Interviewer: The target is [ribosomal protein uS5]-alanine N-acetyltransferase, with this sequence: MFGYRIREPECYFITERLIIRLACETDANRLVNYYCRNENFLKPWEPIRDSSYYQLSAWSKRLHIMAEMHRRKSAFHFLLLDKCETEVIGVINFSNVIRGAFQACYLGYSMCEIWQGKGLMYEALIPTIHFMQYQQQMHRIMANYMPHNHRSGNLLKRIGFKPEGYAKAYLQINGEWRDHILMSLITKSNQE

The starting design is a 63-residue minibinder: MRKSFEEELRELLENFREDFELFLEYEKHSGIKDESIFEFNLKNFLKSMGYQLQDFFERARRR

A model of the two together, with the target as the first chain:
């Protein structure tokens, strides 16, 4: 069996252009670089953050907490990496994982400005959503977007998300309460 | 029955406590100072606990 290696991480995906894996404690510099480089681009789409969020020490603390959430399977924070695993291209977060009768979670994601428009988020969401649906047995994945965010709305529809409602003044984004379209993806495990 | 209702409830509440501590630490390092966003996130967290509690009582009622 020369040259054979068993790869064991259940949350490690290789696509045409990406390596996708859970964030870990050694990723602090990668995430600081990602958020610092993209601060202005992401600002209209995210809550307001103070300067501490962009510091290495804050990310070291967050990554430690995220690792515990991954171990408990209460959240999954994926990095989209280049093939050399040096640069974070984007992030995919599954949060508020609720097991049992609800069996559901929330999806959020973002991507580097310079990597927009190349189909990379679609390429990454396919295997990560499949992992949540079939490995983590999620019945429902919820994702919400602001009505003027047509790129996100079109992406969610392309993946198969369906609208379930409209939430007025749902969340503060960049200092203002913003309406959101409420979307869900239901797993097609034909038997209950 | 291997566990009593009280023993199962105690385990569920301990799991809530551990998840709540993780929630608080995660929020502490978010860089978000707006109390309305914290309240929104807290409400979502508590809603998830509420679903788990409802599921627990539904299973117990079927016994």

Where does it sit?

Designer: Its two helices and connecting loop cover a helical stretch of the target from K61 to R72, loops around P47 and I98, and a strand around Y170. All structures and binding outcomes here are computed predictions, not measurements.

Interviewer: What does H29Y do in the binder's first helix?

Designer: Predicted affinity rises, and this design becomes the baseline for further swaps. Tyrosine keeps histidine's packing against target K61 and R62, adding contact with I65 and a backbone hydrogen bond to R62. These gains may outweigh the hydrogen bond lost between binder S36 and target Q172.

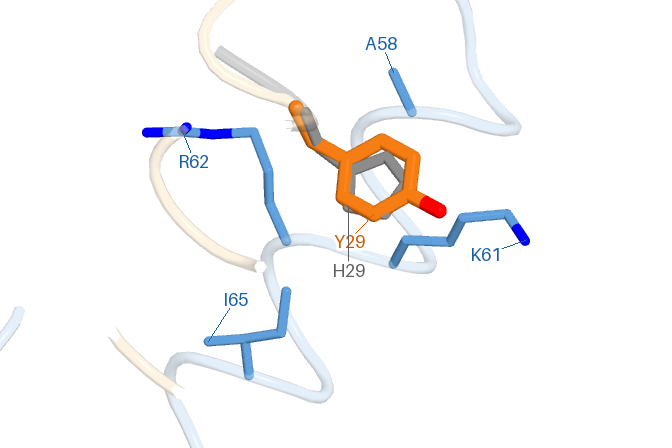
H29Y, with the old side chain gray, the new one orange, and target K61, R62 and I65 blue. In every panel, a dashed line is a polar contact in that particular model; the text counts only contacts that most of the models share.

Interviewer: And K33N, in the loop?

Designer: It is predicted to be tolerated, with no real gain, so lysine stays. A hydrogen bond replaces the salt bridge to target D50, apparently an even trade.

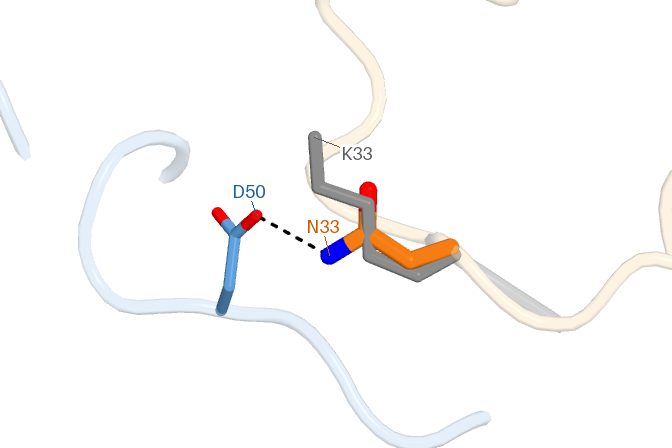
K33N beside target D50.

Interviewer: What about S30K, at the end of the first helix?

Designer: This design is expected to be a stronger binder and becomes the baseline. Serine's backbone hydrogen bond to target R49 goes, and lysine only grazes Y53 and R62. Elsewhere, binder E25 gains a salt bridge to target K61, and binder D34 and S36 engage target Q172, while binder Y26 and Y29 lose contacts with target R62. The benefit may come from this wider rearrangement.

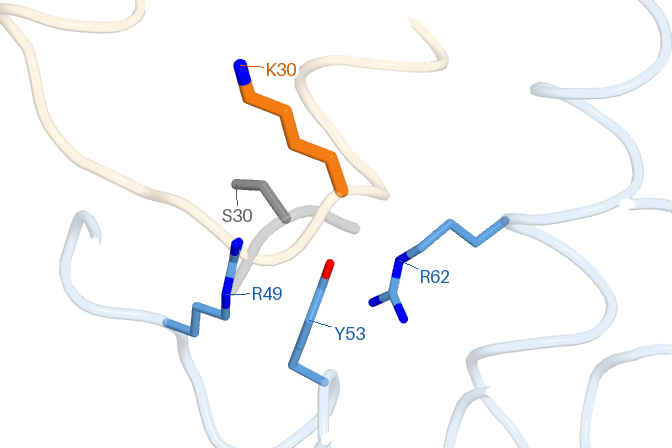
S30K with target R49, Y53 and R62.

Interviewer: How does I32V fare in the loop?

Designer: Predicted affinity holds steady, and the baseline keeps isoleucine. Both side chains rest against target P47 and R49, so the extra carbon seems dispensable.

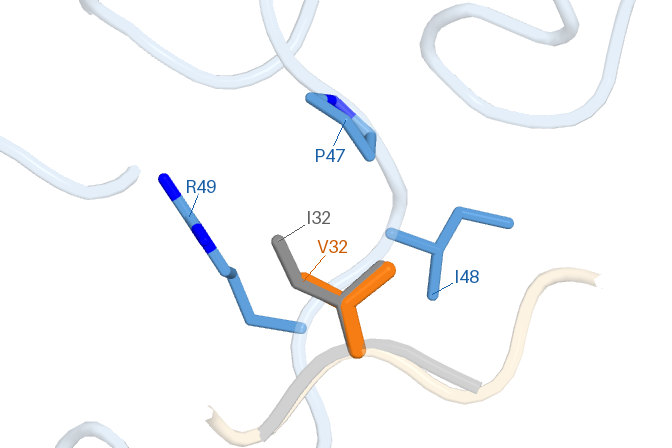
I32V near target P47, I48 and R49.

Interviewer: And Y26A, in the first helix?

Designer: Predicted affinity falls, so tyrosine stays. Its ring covers target I65, M66 and M69, whereas alanine reaches only M69, probably leaving that hydrophobic patch less buried.

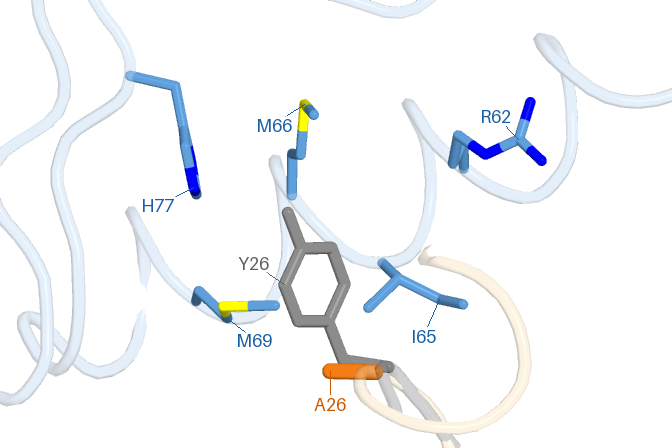
Y26A facing target I65, M66 and M69.

Interviewer: What happens with D19Y, earlier in that helix?

Designer: It is predicted to be severely damaging and is dropped. Aspartate forms a salt bridge with target R72, which neutral tyrosine cannot replace. That loss may be responsible, but this design cannot be placed reliably, so its contacts are unknown.

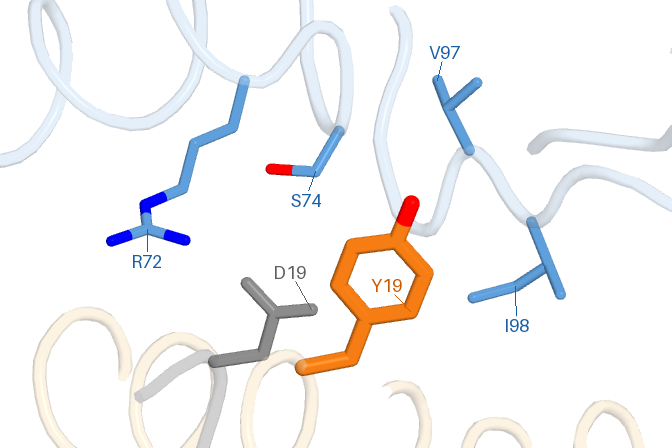
D19Y with target R72, S74, V97 and I98.

Interviewer: And L22M, one turn along?

Designer: The design is expected to be a weaker binder, so leucine remains. Methionine keeps the packing against target E68 and M69 and also reaches I65 and R72. Binder K30 gains a backbone hydrogen bond to target R49, but binder E25 loses its salt bridge to target K61. Compact leucine may simply fit better than a longer, more flexible chain.

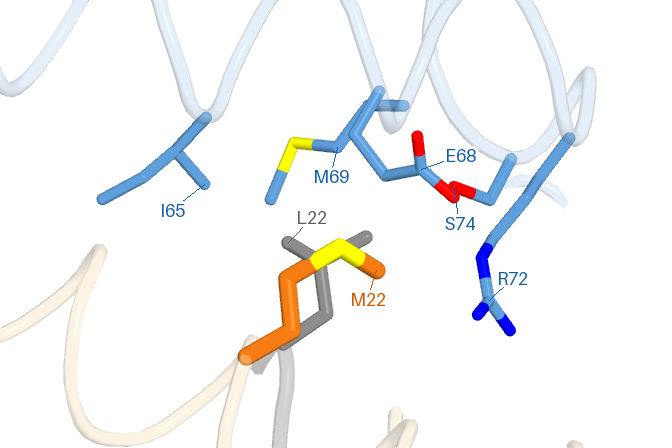
L22M among target I65, E68, M69 and R72.

Interviewer: What does N44Q do in the second helix?

Designer: Predicted affinity falls sharply, and the swap is discarded. Asparagine lies against target N96 and I98; glutamine instead contacts and hydrogen-bonds to Y106. Binder S36 also loses its bond to target Q172. The amide is the same, so the extra length probably carries it out of a snug position.

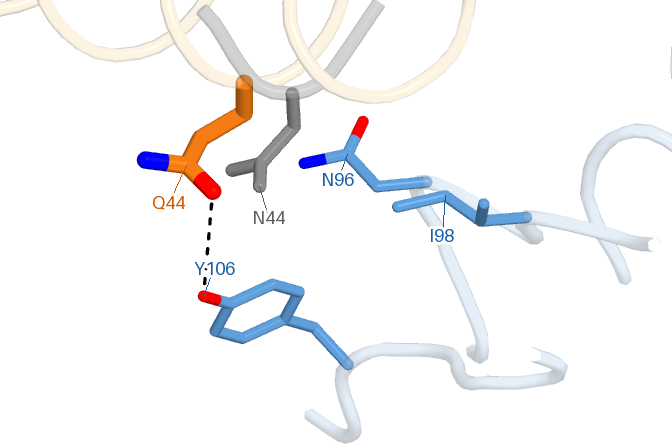
N44Q with target N96, I98 and Y106.

Interviewer: And E35K, near that helix's start?

Designer: The charge reversal is predicted to be tolerated, leaving the baseline as it is. Neither residue makes lasting contact with the target, which likely explains the indifference.

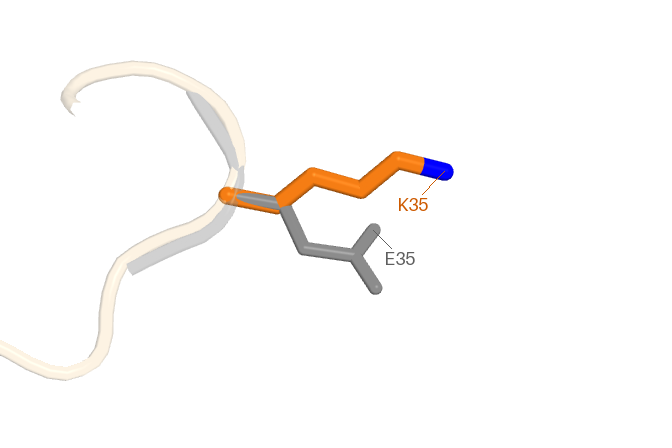
E35K, with no target residue close enough to draw.

Interviewer: What about K47I, further along?

Designer: A much weaker binder is expected, so lysine stays. Lysine lies against target I98 and F102, while isoleucine touches only I98; binder K33 also gains contact with target D50. Isoleucine branches right beside the backbone and may sit awkwardly in this helix, but the contacts alone don't establish the cause.

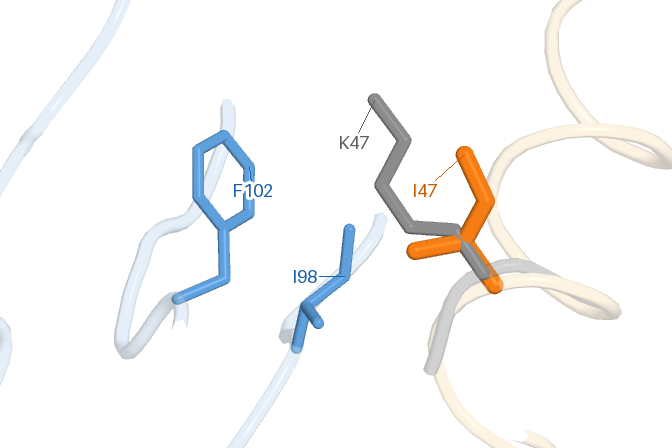
K47I beside target I98 and F102.

Interviewer: And N15Y, in the first helix?

Designer: This swap is predicted to be highly damaging and is not kept. Asparagine makes both backbone and side-chain hydrogen bonds with target R72, whereas tyrosine merely leans on it. Binder E25, S36 and N41 also lose polar links to target K61, Q172 and N96, respectively, suggesting that the bulky ring disturbs both helices' seating.

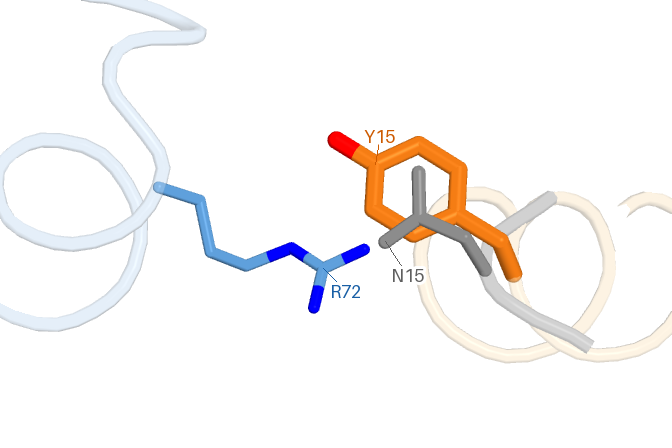
N15Y next to target R72.

Interviewer: How does K47L fare in the second helix?

Designer: Predicted affinity is about unchanged, and the baseline keeps lysine. Leucine loses target F102 and only brushes I98. Losing F102 therefore cannot by itself explain the isoleucine result; leucine's better fit to a helix is a plausible difference.

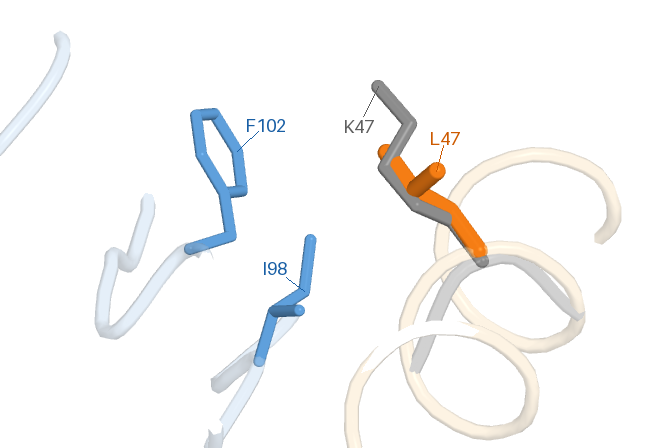
K47L beside target I98 and F102.

Interviewer: And K33H, in the loop?

Designer: It is predicted to be tolerated, but isn't carried forward. In this baseline, lysine just skims target I48 and D50. Histidine rests against D50 and hydrogen-bonds to it, perhaps gaining little because water competes for such polar groups.

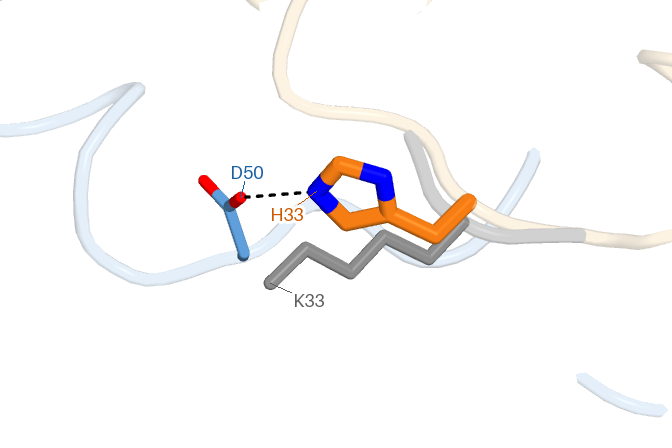
K33H near target D50.

Interviewer: What does E25H do in the first helix?

Designer: Predicted affinity falls, so glutamate is retained. Histidine preserves the packing against target I65 but gives up the salt bridge to K61, suggesting that the negative charge matters.

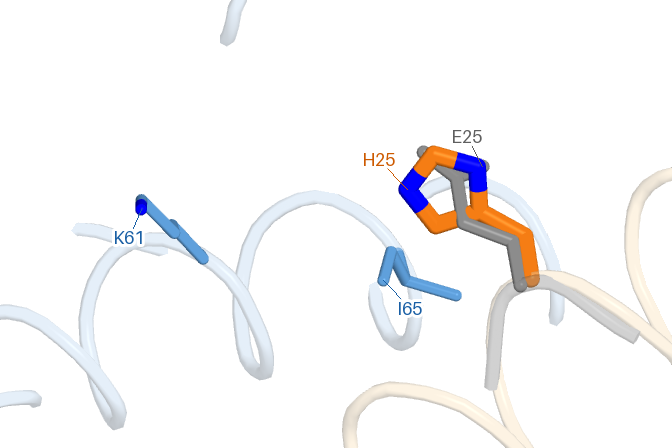
E25H with target K61 and I65.

Interviewer: And I37T, in the second helix?

Designer: The design is expected to be a far weaker binder and is set aside. Isoleucine nestles against target P47 and L171, while the smaller, polar threonine scarcely reaches them or Q172. New contacts from binder Y26, K30 and K33 apparently cannot make up for the lost hydrophobic packing.

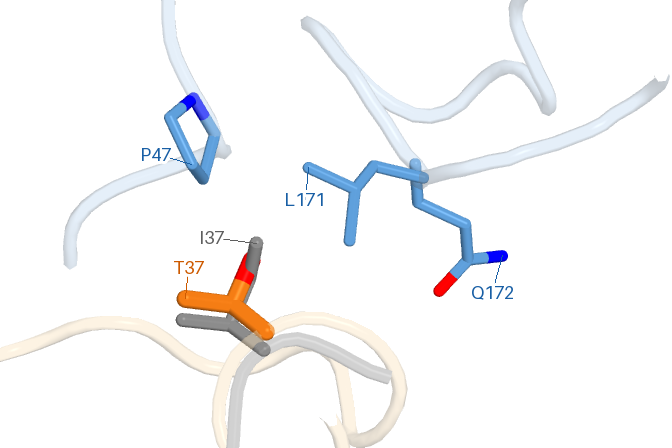
I37T among target P47, L171 and Q172.

Interviewer: What about S48N, in the same helix?

Designer: It is predicted to be advantageous and joins the baseline. Asparagine keeps serine's contact with target I98 and adds a hydrogen bond to the backbone of R99. Its longer side chain probably spans a gap that serine cannot.

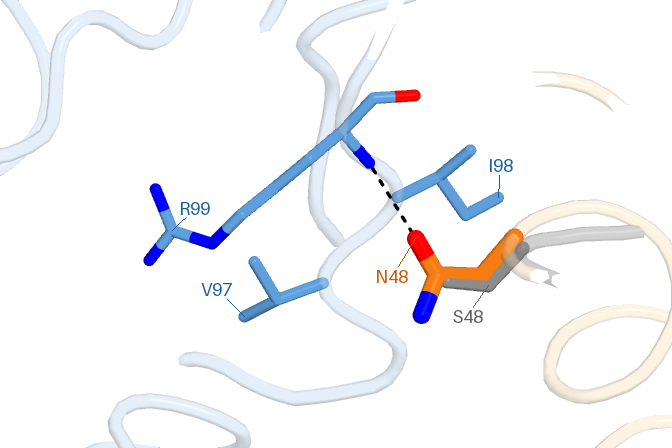
S48N alongside target V97, I98 and R99.

Interviewer: And Y29H, restoring the first helix's original histidine?

Designer: Predicted affinity stays level, and tyrosine remains. Both rings now lie against target K61 and I65, with a backbone hydrogen bond to R62. Histidine lacked those last two contacts at the start, so tyrosine's earlier advantage seems to depend on the surrounding sequence.

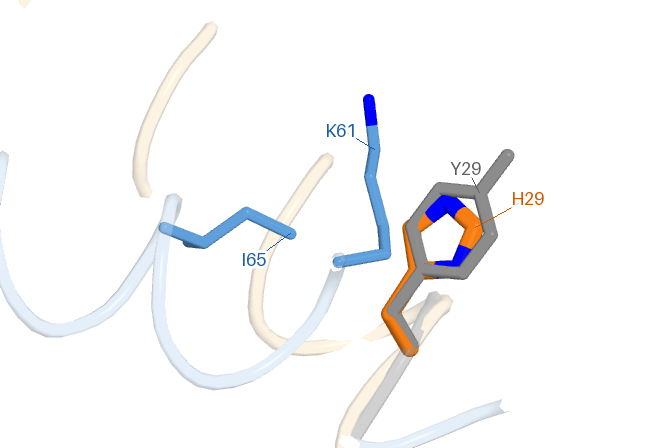
Y29H with target K61 and I65.

Interviewer: Which design is best overall?

Designer: The one carrying H29Y, S30K and S48N. It has a confidently modelled interface and is expected to be a far stronger binder than the start. Its sequence is: MRKSFEEELRELLENFREDFELFLEYEKYKGIKDESIFEFNLKNFLKNMGYQLQDFFERARRR

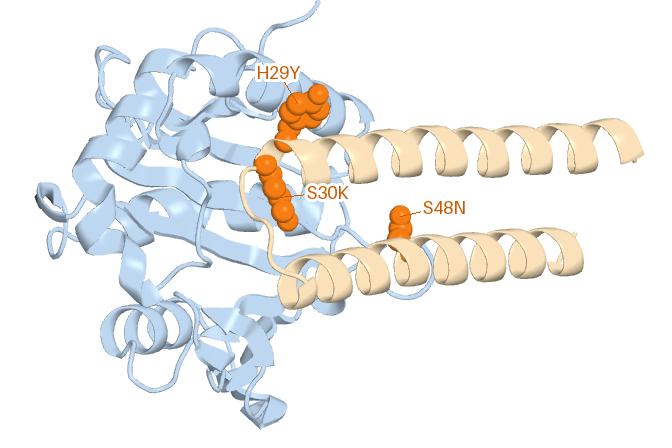
The final complex, with the target pale blue, the binder pale orange, and side chains that differ from the start as orange spheres.

Interviewer: So what does this target want from a binder?

Designer: On the first helix, the predictions favor a hydrophobic middle with polar flanks. Binder L22 and Y26 cover the patch around target M69, acidic D19 and E25 pair with target R72 and K61, and the small amide of binder N15 hydrogen-bonds to R72. Lysine is preferred to serine at binder position 30, possibly indirectly, and either tyrosine or histidine serves at 29 once the other swaps are in.

On the second helix, they favor hydrophobic I37 against target P47 and L171, and asparagines at 44 and 48 beside target I98. Binder positions 32, 33 and 35 accept the swaps tried, and 47 takes lysine or leucine. The predictions argue against tyrosine at 15 or 19, longer chains at 22 or 44, removing the charge at 25, shrinking 26 or 37, and isoleucine at 47.